Engineer: A binder has to cover exposed aromatic side chains on these helices while accommodating the charged and polar groups around them. The target is a DUF3144 domain-containing protein from Betaproteobacteria, possibly one domain of it, and the binder is an 81-residue minibinder.

Target: MTTERSSNISQDDQVFFDLVTRFINEANKMNDEKHHRSRVSAALLFAAARYNAFTWMHRGDDNNPGQTADEAEKFFAAHYRSMFLENVEFLKARAD

Starting binder: HSSSLSGLSDEEELKLFNEMMEEHAGIMKNRESSIEEFEKELKELPDDEEHKKKKRNLRIMIRVMKRMRKRARELLGFLGN

The two are predicted to dock like this:
């Protein structure tokens, strides 16, 4: 069984991506309020870093005990890099 | 260079951008059904030169959606306890 095909977590995936959609919708509302999309994009990145740092700092004693801020930063940076590049690849393929 | 070559005002361009973002978010939200739909389309398209590019693009989109599912699970596991 491949780890890519856990069908039993599809419901959790749907909840997660619903949240992603809601964040994007809020960013779109800011565009409507005369903020240029580049400003909104930058603000979103700052907000994500702050929220994720707070979430990581309050993660609970059982979750990644002893992990440093540098280790957490590397995890987030690597995932952001991958997701950004994959979205570019997806959007190019869809527009092609 | 902002151009009115497309015939769009600034307001129309903003609306189009927001619609594009909502569409892409919707595809990611319904990823499992989108993956199955794309895989079905890929299987049904002929293996010839006319469809080679479209099949390649479908394979890319399927691969990315599966990777994004894996990354979402990794993020939740990292933060979700």
């Amino acid at each position: 069984m491949t780890t890519e095909r856990s069908s039993n977590i599809s419901q959790d995936d749907q909840v997660f991506f619903d949240l992603v959609t809601r964040f994007i919708n809020e960013a779109n509302k800011m565009n409507d309020e005369k903020h240029h999309r580049s400003r909104v994009s930058a603000a979103l990145l700052f907000a994500a870093a702050r929220y994720n740092a707070f979430t990581w700092m309050h993660r609970g004693d059982d979750n990644n005990p002893g992990q440093t801020a540098d280790e957490a930063e590397k995890f987030f940076a690597a995932h952001y890099r991958s997701m950004f590049l994959e979205n570019v690849e997806f959007l190019k393929a869809r527009a092609d | 260079h902002s151009s009115s070559l497309s015939g769009l005002s600034d307001e129309e361009e903003l609306k189009l951008f927001n619609e594009m973002m909502e569409e892409h978010a919707g595809i990611m939200k319904n990823r499992e059904s989108s993956i199955e739909e794309f895989e079905k389309e890929l299987k049904e398209l002929p293996d010839d030169e006319e469809h080679k590019k479209k099949k390649r693009n479908l394979r890319i989109m399927i691969r990315v959606m599966k990777r994004m599912r894996k990354r979402a699970r990794e993020l939740l596991g990292f933060l979700g306890n």

What does R69W do?

Analyst: All structures and binding effects here come from computation, not measurement. Arg69, in the binder's third helix, only grazes target Asp13. With tryptophan, predicted binding is essentially unchanged. Trp69 hydrogen-bonds to Asp13 and lies against target Phe17, but binder Arg31 leaves that ring, so the gain may be offset. The parent sequence, our best so far, stays.

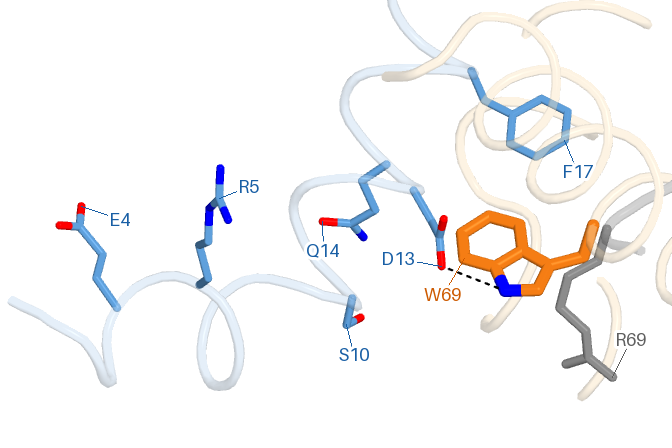
R69W near target Asp13 and Phe17, with the old side chain gray, the new one orange and target residues blue. These views use one predicted model apiece and draw its polar contacts as dashes; the discussion ignores those that don't recur across predictions.

Engineer: And L76S, on the same helix?

Analyst: Binder Leu76 rests on target Phe16. The variant ranks about level and is not kept. Serine hardly reaches the ring, which suggests that this hydrophobic contact contributes little.

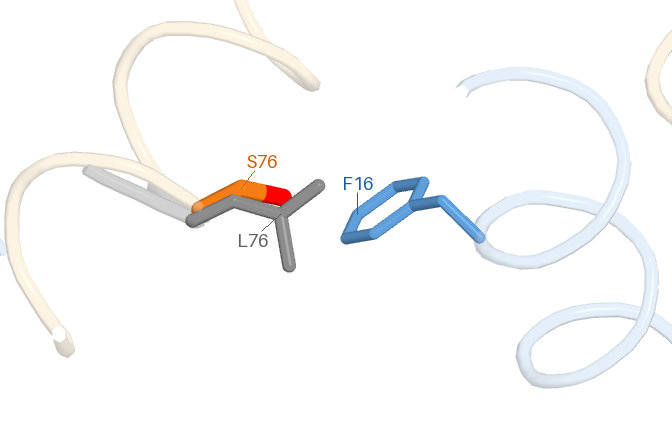
L76S beside target Phe16.

Engineer: What about K29P in the first helix?

Analyst: Binder Lys29 forms a salt bridge with target Asp18. The edit is predicted to bind worse and is dropped. The binder shifts, Pro29 meets target Arg94, and contacts with target Asn31 and Arg37 disappear. Proline has neither a charge nor a backbone NH, so it probably both breaks the ion pair and disturbs the helix.

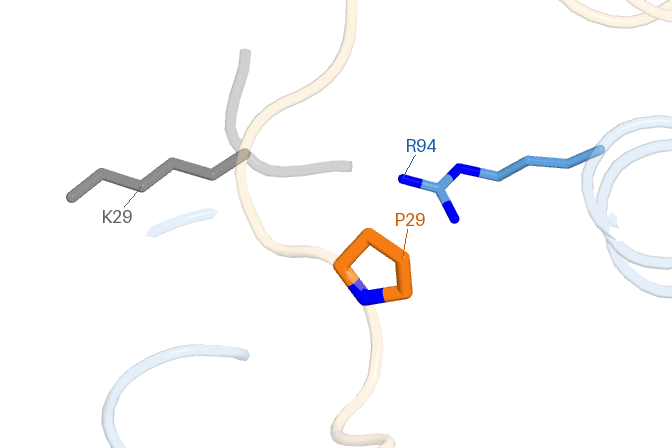
K29P near target Arg94, with the old binder laid onto the new pose.

Engineer: How does E22D+L79R fare?

Analyst: Glu22, in the first helix, brushes target Asn25 and Asn28, while Leu79, ending the third, sits against target Thr55 and Phe76. The pair ranks lower and is set aside. Asp22 hydrogen-bonds to Asn28, but Arg79 finds no stable partner, and neighboring Phe78 loses part of its packing. A charge may suit that largely nonpolar patch poorly, though the edits are not separated.

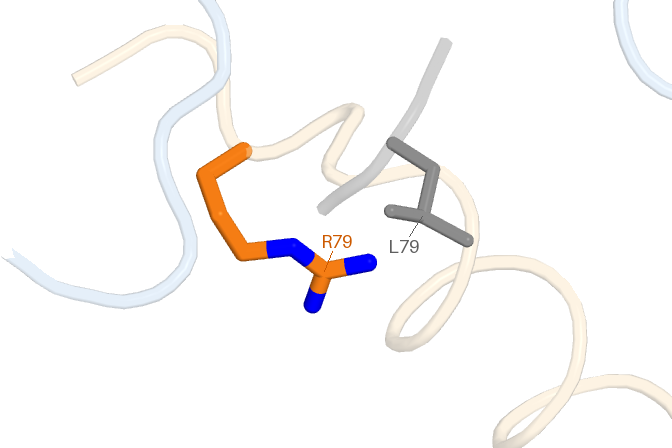
L79R, with the old binder laid onto the new pose and no target residue close enough to draw.

Engineer: What happens with L75F?

Analyst: Binder Leu75 lies against target His79 and Met83. Predicted binding is reduced, so leucine stays. The new ring reaches target Phe75, Phe76 and Met83, but binder Glu74 loses its packing against His79. The extra bulk may displace its neighbors.

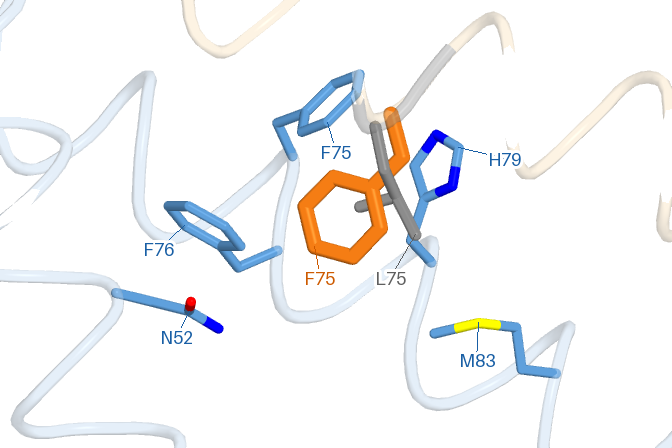
L75F among target Phe75, Phe76, His79 and Met83.

Engineer: And N18Y+R71Y?

Analyst: Asn18, in the first helix, hydrogen-bonds to target Asn28, Asn31 and Asp32. Arg71, in the third, touches target Ser82 and Met83 and pairs with Glu86. This variant is predicted to bind far worse and is discarded. The binder shifts, leaving Tyr18 barely near Asp32 and Tyr71 against target His79 and Met83. Losing both polar anchors is the likely cause, with each one's share unknown.

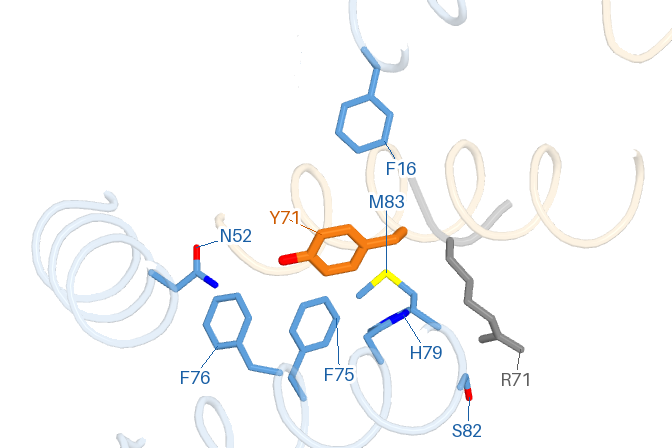
R71Y near target His79, Ser82 and Met83.

Engineer: What does N57K+F78S do to the third helix?

Analyst: Binder Asn57 touches target Ala93 and hydrogen-bonds to Asp96. Binder Phe78 nestles among target Trp56, Gln67, Ala72, Phe75 and Phe76. The combination ranks lower and is not kept. Lys57 touches Asp96 without that hydrogen bond, binder Lys53 loses its salt bridge there, and Ser78 retains only Phe75. Emptying an aromatic pocket is plausibly costly, but either edit could contribute.

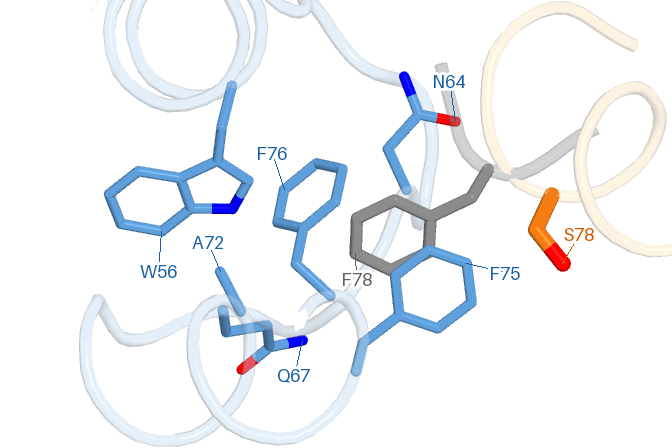
F78S among target Trp56, Gln67, Ala72, Phe75 and Phe76.

Engineer: How about M68F?

Analyst: Met68, midway along the third helix, contacts target Met83 and Glu86. Predicted binding is improved, and this becomes the parent sequence. Phe68 touches target Phe17, Glu86 and Asn87, and binder Met28 also settles onto Phe17. The rigid ring probably helps by covering that aromatic side chain, linking two target helices.

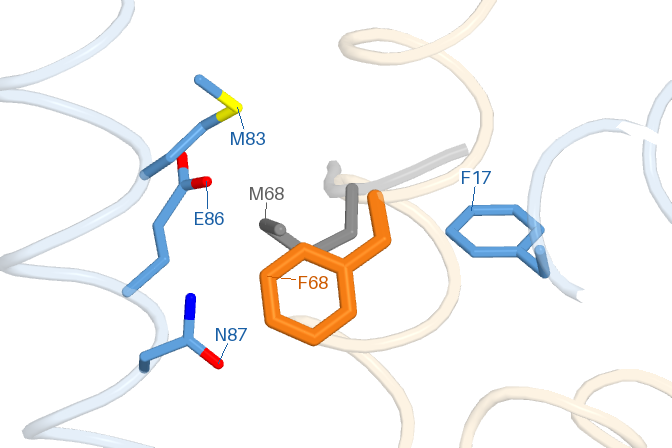
M68F among target Phe17, Met83, Glu86 and Asn87.

Engineer: And M61I on that background?

Analyst: Binder Met61, in the same helix, lies across target Phe90, Ala93 and Arg94. Isoleucine is predicted to bind worse, so methionine remains. Ile61 touches the same residues, so the contacts do not explain the drop. Branching close to the backbone may fit less well than a flexible chain.

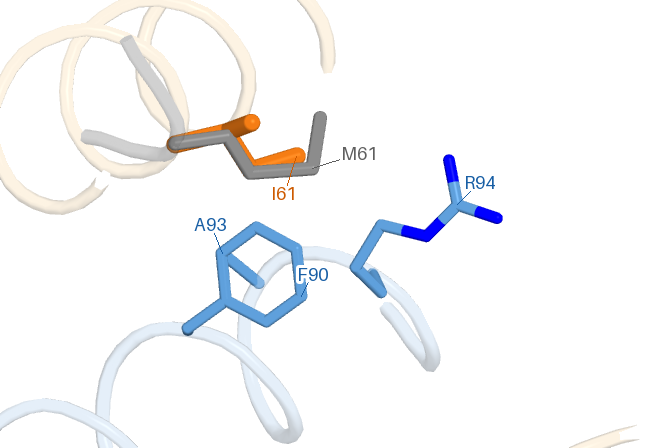
M61I against target Phe90, Ala93 and Arg94.

Engineer: What comes of L79F?

Analyst: Binder Leu79 still rests on target Thr55 and Phe76. The edit ranks higher and joins the parent sequence. Phe79 keeps those partners, reaches target Asn52 and makes a backbone hydrogen bond with Asn63. A broader nonpolar side chain seems to fill this patch more fully.

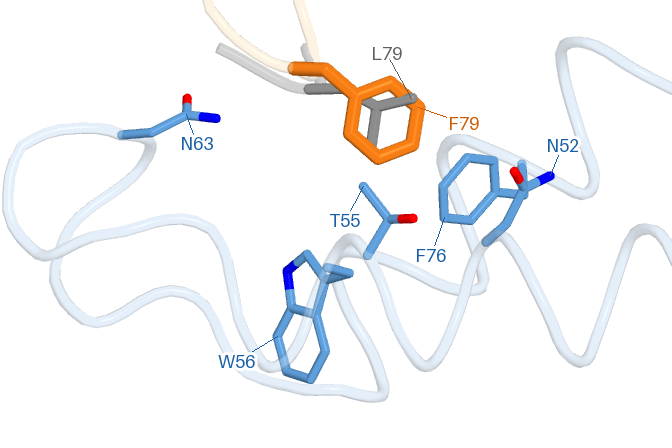
L79F near target Asn52, Thr55, Asn63 and Phe76.

Engineer: And R71P+F79A?

Analyst: Binder Arg71 touches target Met83 and pairs with Glu86, while Phe79 covers the patch just described. Predicted binding is greatly reduced, and neither edit is kept. Pro71 retains only Met83, Ala79 has no lasting contact, and binder Phe78 slips from target Gln67 and Ala72. A helix-breaking proline, a lost salt bridge and a missing ring could all contribute.

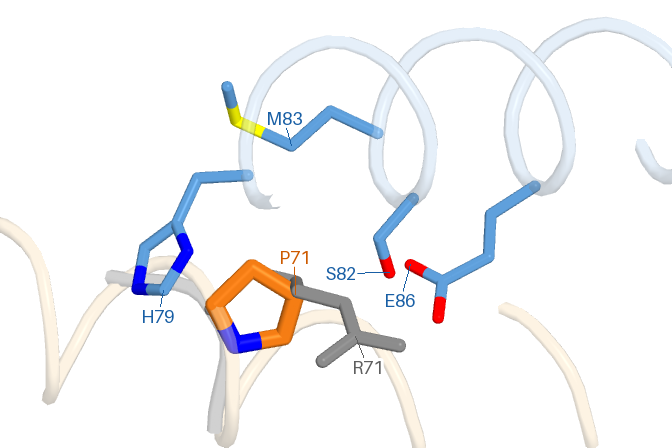
R71P near target Met83 and Glu86.

Engineer: What about E74V?

Analyst: Glu74, in the third helix, lies against target His79 and hydrogen-bonds to it. Valine ranks lower and is dropped. It touches target Phe75 and His79, but its side chain cannot hydrogen-bond, which probably matters more.

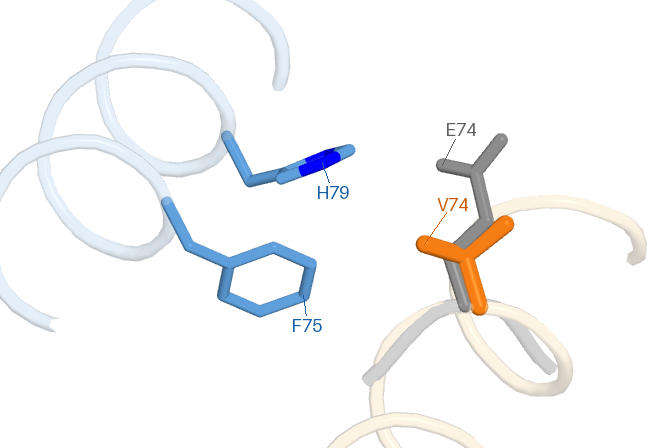
E74V beside target Phe75 and His79.

Engineer: How does E74L compare?

Analyst: It replaces the same partner of target His79. It too is predicted to bind worse than the parent sequence, so glutamate stays. Leu74 still touches the histidine. Since leucine suits helices well, the missing polar interaction is a likelier shared explanation than valine's shape.

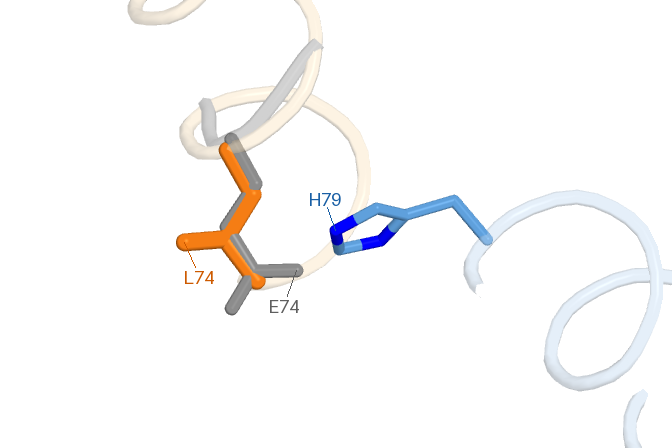
E74L beside target His79.

Engineer: What does H1S+E32R change?

Analyst: Neither His1, at the binder's loose N-terminus, nor Glu32, in its second helix, has a stable target contact in the parent sequence. The pair is predicted to bind better, and both are carried forward. Ser1 stays free, while Arg32 hydrogen-bonds to target Ser10. Glu32 sits near target Asp13 in the starting model, so reversing its charge may also help. That points toward Arg32, although no round isolates it.

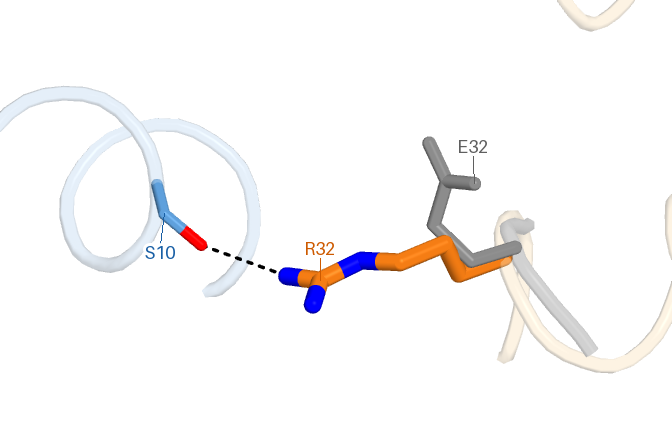
E32R beside target Ser10.

Engineer: And L14I?

Analyst: Leu14, in the binder's first helix, leans on target Asn31 and Asp32. Predicted binding is about the same, and the parent sequence stands. Ile14 keeps those contacts, so this loop apparently accepts either shape.

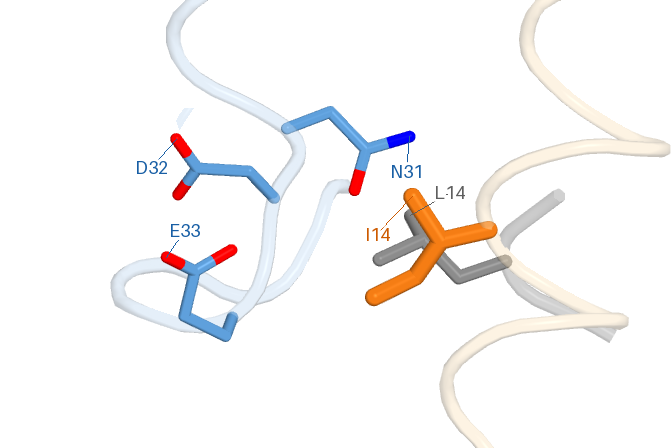
L14I near target Asn31, Asp32 and Glu33.

Engineer: What does M61I do in the present parent sequence?

Analyst: Binder Met61 still spans target Phe90, Ala93 and Arg94. Once again the edit ranks lower and is left out. Ile61 keeps those partners, though binder Phe38 loses contact with Phe90. The repeat suggests a preference for methionine's shape.

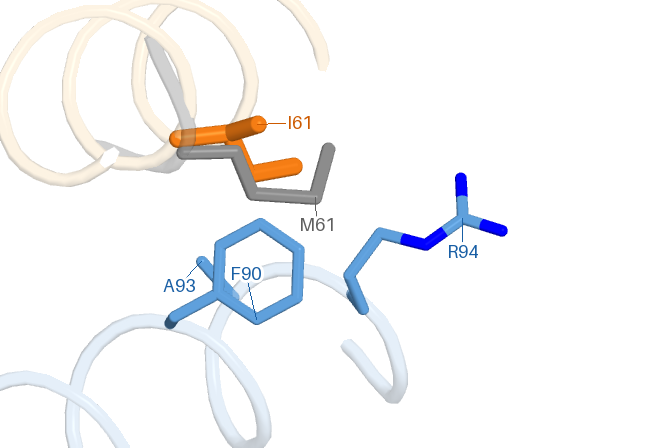
M61I next to target Phe90, Ala93 and Arg94.

Engineer: And L75P?

Analyst: Binder Leu75 now contacts target Phe75, His79 and Met83. Proline is predicted to bind much worse and is not adopted. Pro75 holds no target contact, and binder Glu74 loses its hydrogen bond to His79. Proline probably distorts the helix as well as vacating the site. Taken with L75F, this suggests a need for a medium-sized, helix-friendly side chain.

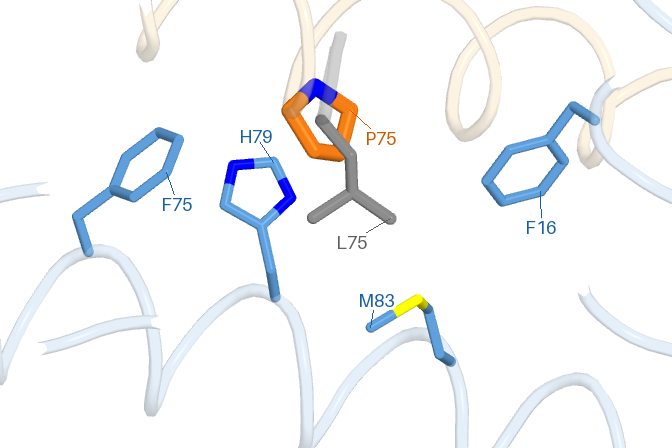
L75P near target Phe16, Phe75, His79 and Met83.

Engineer: Which design is best overall?

Analyst: The one carrying H1S+E32R+M68F+L79F. It ranks far higher than the start, and its predicted interface is confident.

Final binder: SSSSLSGLSDEEELKLFNEMMEEHAGIMKNRRSSIEEFEKELKELPDDEEHKKKKRNLRIMIRVMKRFRKRARELLGFFGN

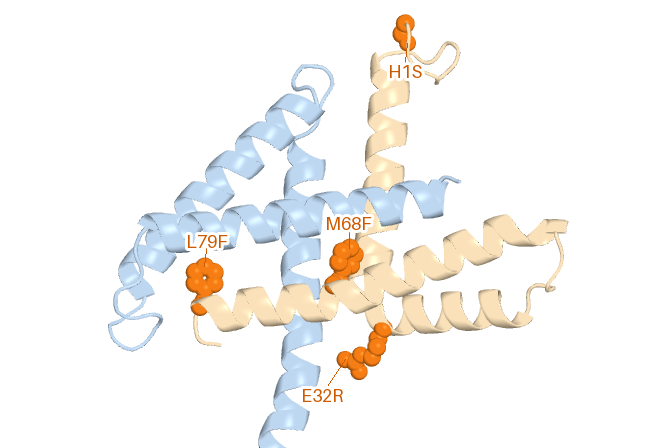
The whole final complex, with the target pale blue, the binder pale orange and side chains that differ from the start as orange spheres.

Engineer: So what does this target want from a binder?

Analyst: The predictions favor an intact third helix carrying well-fitted nonpolar side chains: Met61 on target Phe90, Phe68 on target Phe17, Leu75 by target His79 and Met83, and Phe79 on target Thr55 and Phe76. They also favor Glu74 as a polar partner for His79, and Lys29 over proline in the first helix.

Evidence from paired edits is less certain, but supports Phe78 in the pocket by target Trp56, Arg71 opposite Glu86, Arg32 near Ser10, and hydrogen bonds from Asn18 and Asn57 to target Asn31 and Asp96. Binder positions 14, 69 and 76 tolerate the substitutions tried.

The predictions argue against proline in the contacting helices, isoleucine at binder position 61, nonpolar replacements at 74, an aromatic ring at 75, and probably small or charged side chains at 79.